Q: The target is a gene transfer agent protein from Hyphomicrobiales, possibly a single domain of it: MSHPSAELQTTILGALTADAALTKLLGGPKIFDRVPERASFPYLTLGRTAVIDWSTGTEDGAEHILTLHVWAKGGSKQETYEIMDKIAGRLNDASLPLETHRLVNLRLQFAEARQEPDSPAYHGILRFRAVTEPLAS

The starting minibinder is: GIYNEILKPVKVKNDKGKEVIVLVDIRKKESGKIDIYVEPYGEKDSKKKAEKYRERLIEELGDKATVLEGGVLRIEDEETLEELLEILDQ

Co-folded model of the target and the binder:
Amino acid sequence: MSHPSAELQTTILGALTADAALTKLLGGPKIFDRVPERASFPYLTLGRTAVIDWSTGTEDGAEHILTLHVWAKGGSKQETYEIMDKIAGRLNDASLPLETHRLVNLRLQFAEARQEPDSPAYHGILRFRAVTEPLAS
Amino acid sequence: GIYNEILKPVKVKNDKGKEVIVLVDIRKKESGKIDIYVEPYGEKDSKKKAEKYRERLIEELGDKATVLEGGVLRIEDEETLEELLEILDQ
């Protein structure tokens, strides 16, 4: 049985990599779990996933916090915002396939762009709330 | 860029005694610097609680953390990171 966070990361990576508008803005399918040492800006990385403990033990579902990082170095934060808008547009309220779970809900919770400390790069962060349930089988 | 990231949801109580979530995002840089972002989660009282939780972390870490612009906390050693993680698991 696959962990639902792993299934979510896989389906999100697939959806974003297949999105023509997003990959055009990135200059290729530059969506990484682990950044190659010589990756060129802009690019997108998958951040850590955290699971919120529902604590009572009566629910089969899980709530996930999914993080995506946008890295841009083009002299303006506008490029970063454009990429973030495409990501949000693709994922917010999306129906995405999972293997052993069902994606109940996927919502953008937080988005912010700022210049990195100690770096001229612009960094966008998006956090999504995902709710999953096991498939009945 | 970020070399390693630890994302910790922390349960805190609001003024009405209900649990809300504050997110602590710990981003370890290749330079060895560790930046800590304390963020709200959701739309209830979480923004005020995130700000209050950040102030608590500043007090508990004391001189071991530097407050950067925008309320980002910076630590520079693994011992302080371990101390932070213990605080977050309380």

A: All structures and binding effects here are computed, not measured, and may be mistaken.

Q: What does the first trial, Pro9Val + Glu39Ala, do? The binder's Pro9 rests on the target's Ala50 and Ile52, while Glu39 contacts the target's Phe110 and forms a salt bridge with its Arg127.

A: By the model, binding is about as likely as before. Both new residues only graze the target, but binder Pro40 gains contact with Phe110, perhaps compensating. The parent sequence, meaning the best design so far, is unchanged.

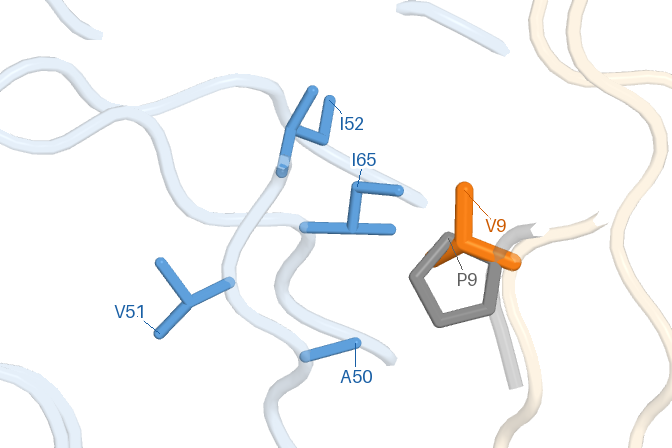
Pro9Val near target Ala50 and Ile52, with the old side chain gray, the new one orange and target residues blue. These views use one predicted model apiece and draw its polar contacts as dashes; some don't hold up in repeat predictions, and the text doesn't count them.

Q: And Glu5Tyr? Binder Glu5 lies against target Arg48, hydrogen-bonding to its backbone and to target His69.

A: This variant is less likely to bind, by the model, and is dropped. Its placement is uncertain; a bulky ring may fit this polar site poorly.

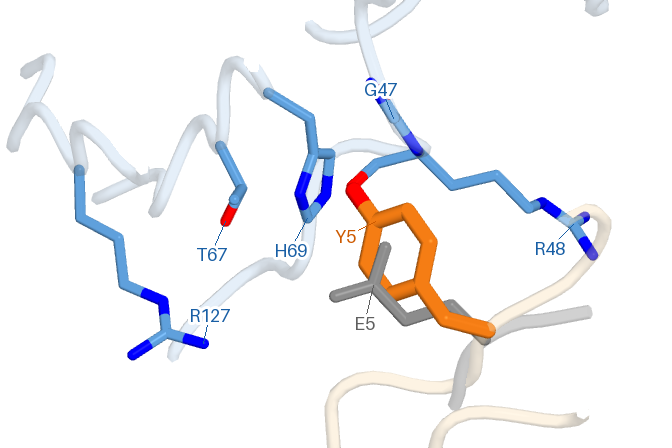
Glu5Tyr near target Arg48 and His69.

Q: What about Glu39Arg + Arg74Leu? These binder residues form salt bridges with target Arg127 and Asp118, respectively.

A: The model makes binding far less likely and finds no reliable arrangement. Both charge pairs are removed, and Arg39 might repel Arg127, but either swap could be responsible. Neither is kept.

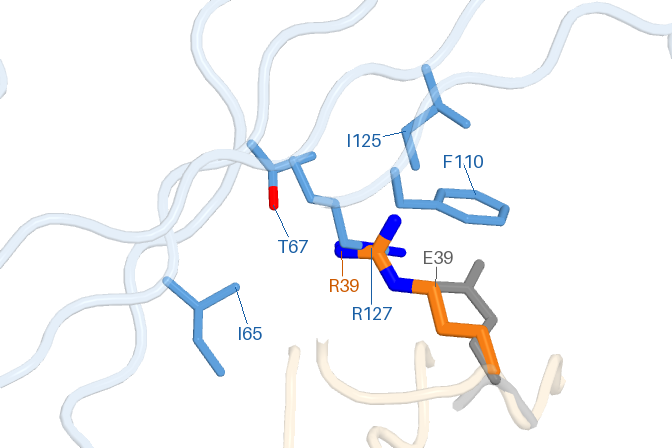
Glu39Arg near target Phe110 and Arg127, with the variant laid onto the earlier design's pose.

Q: Next is Leu7Met + Arg27Leu. Binder Leu7 touches target Ala50, and Arg27 sits near the like-charged target Arg127.

A: The predicted chance of binding hardly moves, so the parent sequence stays. Met7 spreads across target Arg48, Thr49, Ala50 and Ile65, and Leu27 meets target His69. These contacts bring no evident benefit.

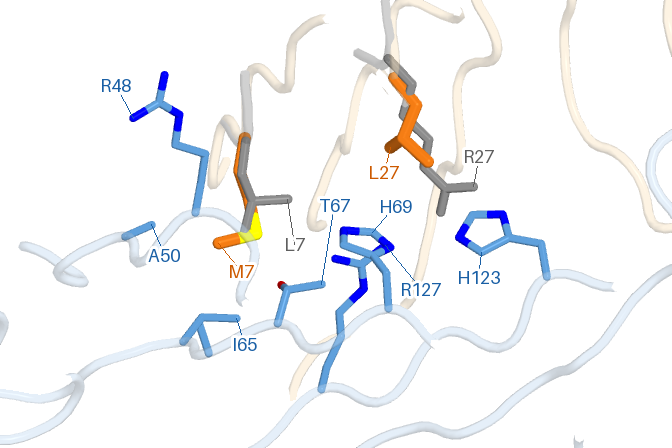
Leu7Met + Arg27Leu near target Ala50, His69 and Arg127.

Q: How does Leu7Val + Asp25Asn fare? Binder Leu7 contacts target Ala50, while Asp25 forms a salt bridge with target Arg127.

A: It is less likely to bind, by the model, and is set aside. With no dependable structure, shorter reach at position 7 and lost charge at 25 are both plausible causes.

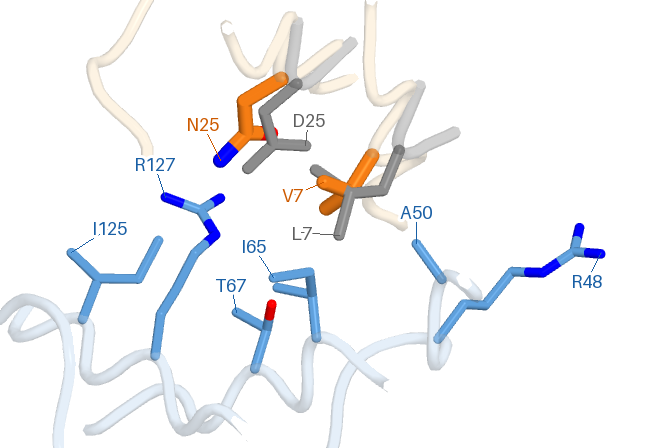
Leu7Val + Asp25Asn near target Ala50 and Arg127.

Q: And Glu39Asp, shortening the binder's acid beside target Phe110 and Arg127?

A: The model rates it more likely to bind, and it becomes the parent sequence. Asp39 retains both contacts and adds a salt bridge to target Arg114, though it nears the acidic target Glu112. The shorter acid may sit better between the arginines.

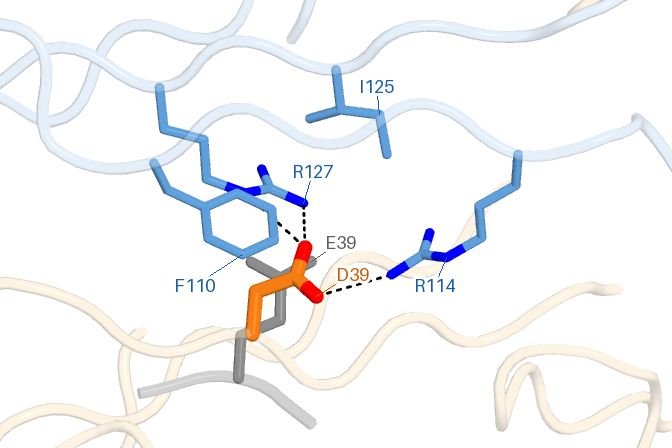
Glu39Asp near target Phe110, Arg114 and Arg127.

Q: What follows from Tyr41Phe + Arg56Lys? Binder Tyr41 hydrogen-bonds to target Glu63 and touches Ile52, Ile65, Gln109 and Arg129; binder Arg56, in a helix, has no lasting target contact.

A: Binding is predicted to be about equally likely, and neither swap stays. Phe41 gives up the hydrogen bond and Ile52 remains in reach, while target Arg127 and Phe128 come into contact, possibly an even trade. Lys56 also makes no stable contact.

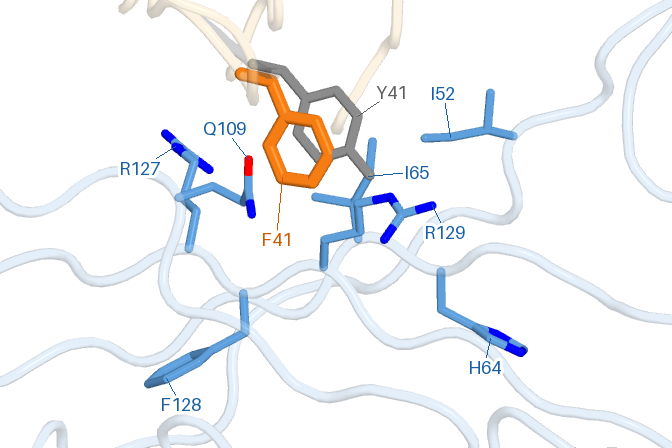
Tyr41Phe near target Ile65, Gln109, Phe128 and Arg129.

Q: And Leu23Val + Tyr37Gln? Binder Leu23 leans on target Ile65, and Tyr37 on target Arg114.

A: Together they make binding more likely, by the model, and both enter the parent sequence. Val23 meets target Arg127, while Gln37 only brushes its surroundings and binder Asp39 loses its Arg114 bridge. Smaller side chains may let the strands settle differently, but the contacts offer no clear explanation.

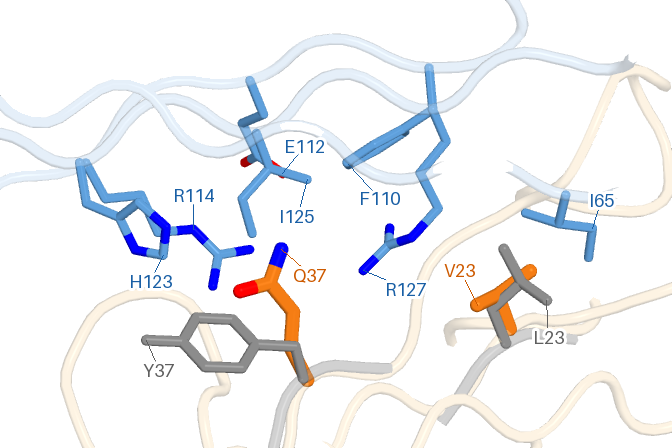
Leu23Val + Tyr37Gln near target Ile65, Arg114 and Arg127.

Q: What does Arg74Pro do to the binder, whose Arg74 pairs with target Asp118?

A: It leaves it far less likely to bind, by the model, and is discarded. Pro74 makes no lasting contact, and binder Gly42 loses its backbone hydrogen bond to target Gln109. Besides removing the charge, proline may distort its strand.

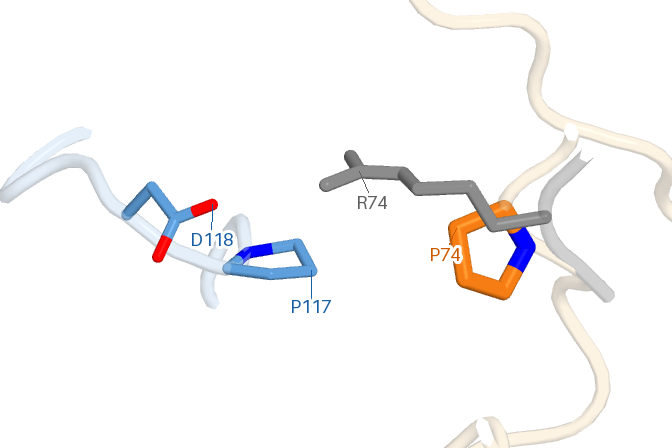
Arg74Pro near target Pro117 and Asp118.

Q: What about Ile21Met + Arg74Lys? Binder Ile21 nestles against target Ile52 and Trp54, and Arg74 bridges to target Asp118.

A: Predicted binding becomes far less likely, so both are dropped. Neither new residue holds a contact, although lysine is still positive. Side-chain shape may matter at either site.

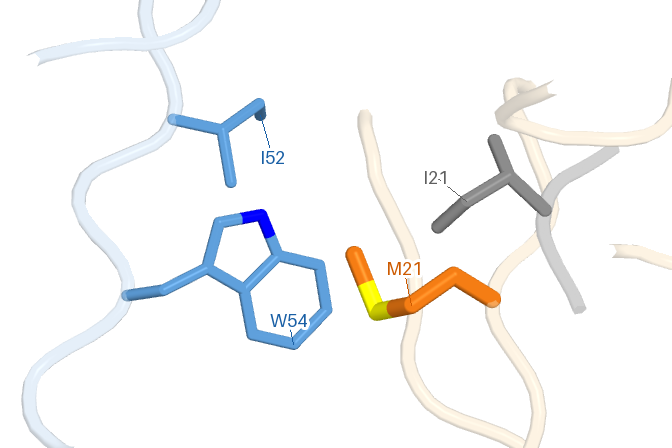
Ile21Met near target Ile52 and Trp54.

Q: Next comes Gln37Tyr + Asp39Glu. Binder Gln37 skims target Arg114 and its neighbors; Asp39 touches target Phe110 and pairs with Arg127.

A: Restoring these starting residues makes binding far less likely, by the model, and the parent sequence stands. Tyr37 hydrogen-bonds to target Glu116 and Glu39 bridges to Arg114 and Arg127, yet binder Gly42 loses its bond to target Gln109. The larger pair may shift the binder.

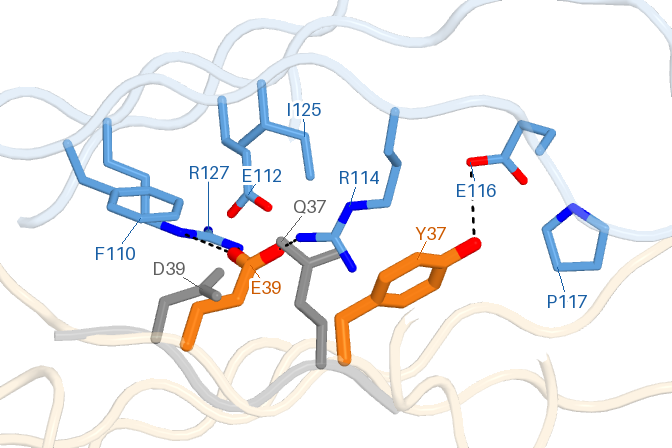
Gln37Tyr + Asp39Glu near target Arg114, Glu116 and Arg127.

Q: And Leu7Ser? Binder Leu7 now covers target Arg48, Thr49, Ala50 and Ile65.

A: The model finds this far less likely to bind, and leucine stays. Ser7 hydrogen-bonds to target Thr67, but binder Glu5 loses hydrogen bonds to Arg48 and His69. A small polar residue probably cannot replace leucine's nonpolar cover.

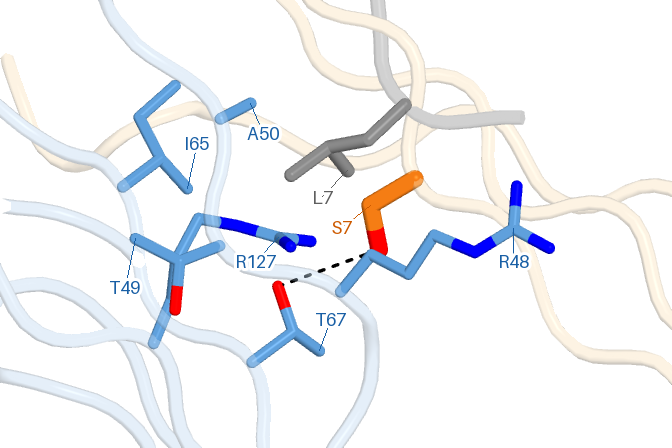
Leu7Ser near target Arg48, Ala50, Ile65 and Thr67.

Q: How about Tyr41Phe + Gly70Asn? Binder Tyr41 hydrogen-bonds to target Glu63 beside Ile52, Ile65 and Arg129; Gly70, in a binder loop, grazes target Arg114.

A: This pair is more likely to bind, by the model, and joins the parent sequence. Phe41 contacts target Ile65, Gln109, Arg127, Phe128 and Arg129. Asn70 hydrogen-bonds through its backbone to target Arg114 and also bonds to the Gln115 backbone. Phe41's earlier neutral showing points toward Asn70, but no variant isolates it.

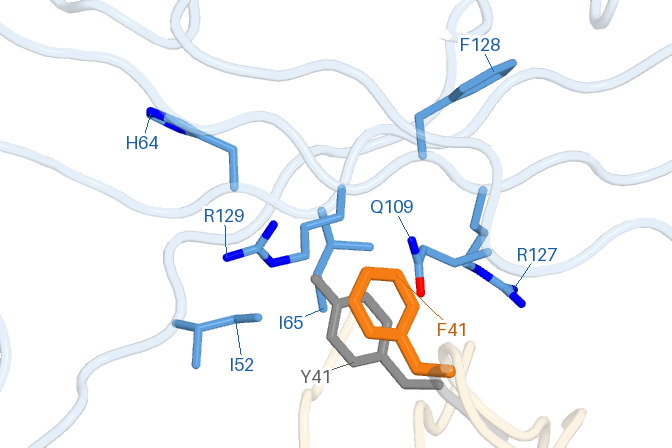
Tyr41Phe near target Ile65, Gln109, Arg127 and Phe128.

Q: And Glu5Asp + Pro40Leu? Binder Glu5 hydrogen-bonds to target Arg48 and His69, while Pro40 rests on target Phe110.

A: Binding is far less likely in the model, so neither is retained. Asp5 keeps its own backbone bond to Arg48 but loses the other hydrogen bonds, perhaps for lack of reach. Leu40 scarcely meets Phe110, which may also contribute.

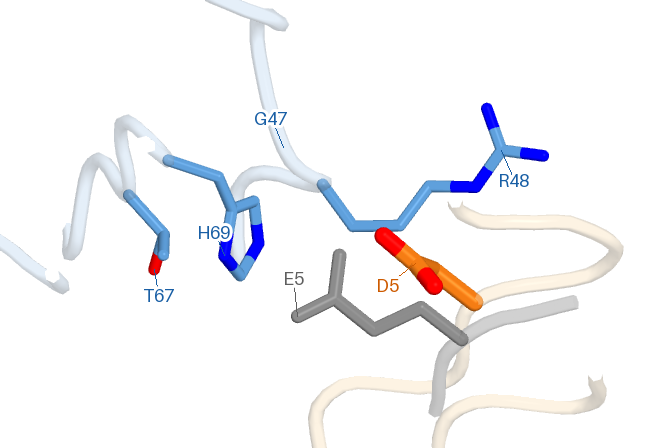
Glu5Asp near target Arg48 and His69.

Q: What happens with Asp25Glu + Gly42Glu? Binder Asp25 pairs with target Arg127, and Gly42's backbone bonds to target Gln109.

A: The variant is predicted less likely to bind and is left behind. Glu25 keeps the salt bridge and hydrogen-bonds to target His69, but Glu42 loses the backbone bond. That loop may need glycine's flexibility, though either swap could be at fault.

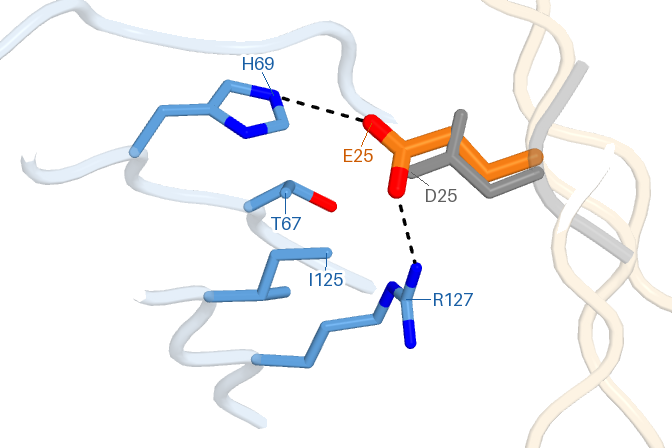
Asp25Glu near target His69 and Arg127.

Q: And Asp39Glu alone? Binder Asp39 touches target Phe110 and again bridges to Arg114 and Arg127.

A: By the model, it is less likely to bind, so aspartate remains. Glu39 keeps Phe110 and Arg127 but loses Arg114. With the charge unchanged, length seems to be what matters.

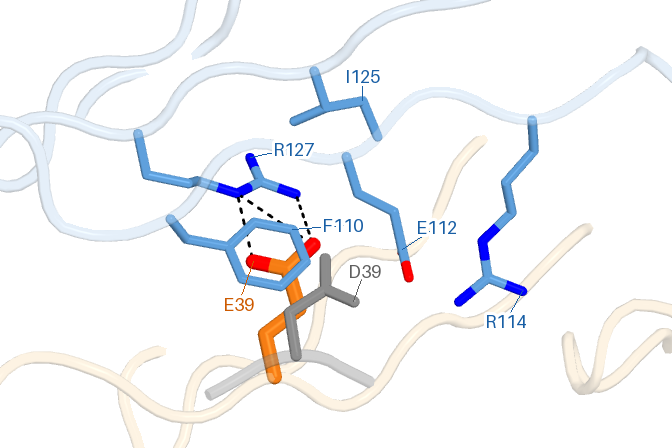
Asp39Glu near target Phe110, Arg114 and Arg127.

Q: What of Pro40Arg + Gly42Ala? Binder Pro40 lies on target Phe110, and Gly42 hydrogen-bonds to target Gln109.

A: The model judges binding less likely, and the parent sequence holds. Both new residues touch the same partners, but the backbone hydrogen bond disappears. Either swap may alter the local backbone shape.

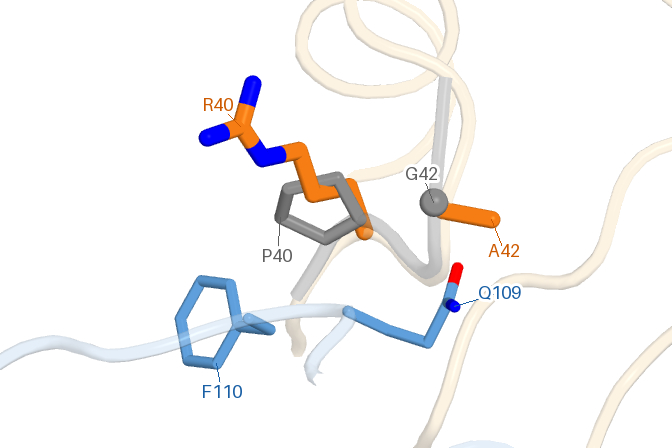
Pro40Arg + Gly42Ala near target Gln109 and Phe110.

Q: And Glu5Arg + Pro40Asp? Binder Glu5 bonds to target Arg48 and His69, and Pro40 contacts target Phe110.

A: This is far less likely to bind, by the model, with no trustworthy placement, and is dropped. Arg5 might repel Arg48, and Asp40 may suit the nonpolar Phe110 poorly.

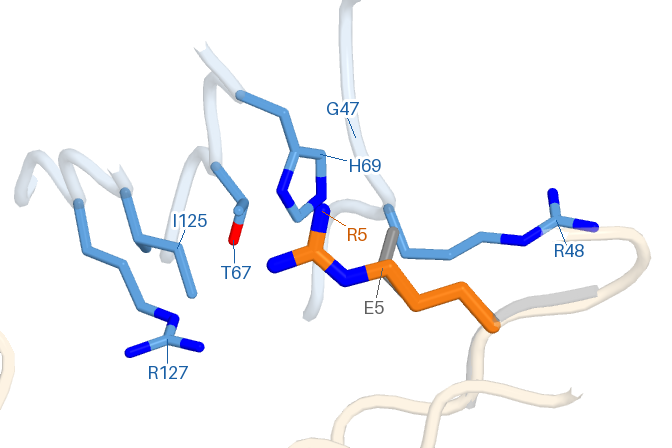
Glu5Arg near target Arg48 and His69, with the variant laid onto the earlier design's pose.

Q: Which design is best overall?

A: It carries Leu23Val + Tyr37Gln + Glu39Asp + Tyr41Phe + Gly70Asn. By the model, it is far more likely to bind than the start, with a confidently predicted interface: GIYNEILKPVKVKNDKGKEVIVVVDIRKKESGKIDIQVDPFGEKDSKKKAEKYRERLIEELGDKATVLENGVLRIEDEETLEELLEILDQ

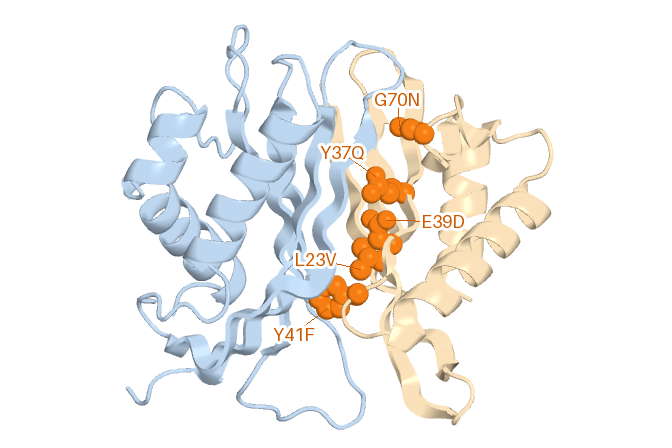
The final complex, with the target pale blue, the binder pale orange and side chains that differ from the start as orange spheres.

Q: What does this target want from a binder?

A: The predictions favor binder Glu5 hydrogen-bonding to target Arg48 and His69, beside a sizable nonpolar residue at 7 covering Ala50 and Ile65. They favor short acids at binder positions 25 and 39 against target Arg127, with Asp39 also reaching Arg114, and binder Arg74 opposite target Asp118.

Swaps tested only in pairs give weaker support for the binder's Ile21 against target Ile52 and Trp54, Pro40 on Phe110, an aromatic ring at 41 near Ile65, Gly42 bonding to Gln109, and Asn70 beside Arg114 and Gln115. The same goes for the smaller Val23 and Gln37.

The predictions argue against replacing Glu5 or Arg74, putting serine at 7, lengthening Asp39 or disturbing Pro40 and Gly42. Even swaps that preserve charge can make predicted binding less likely, so length and shape deserve equal attention.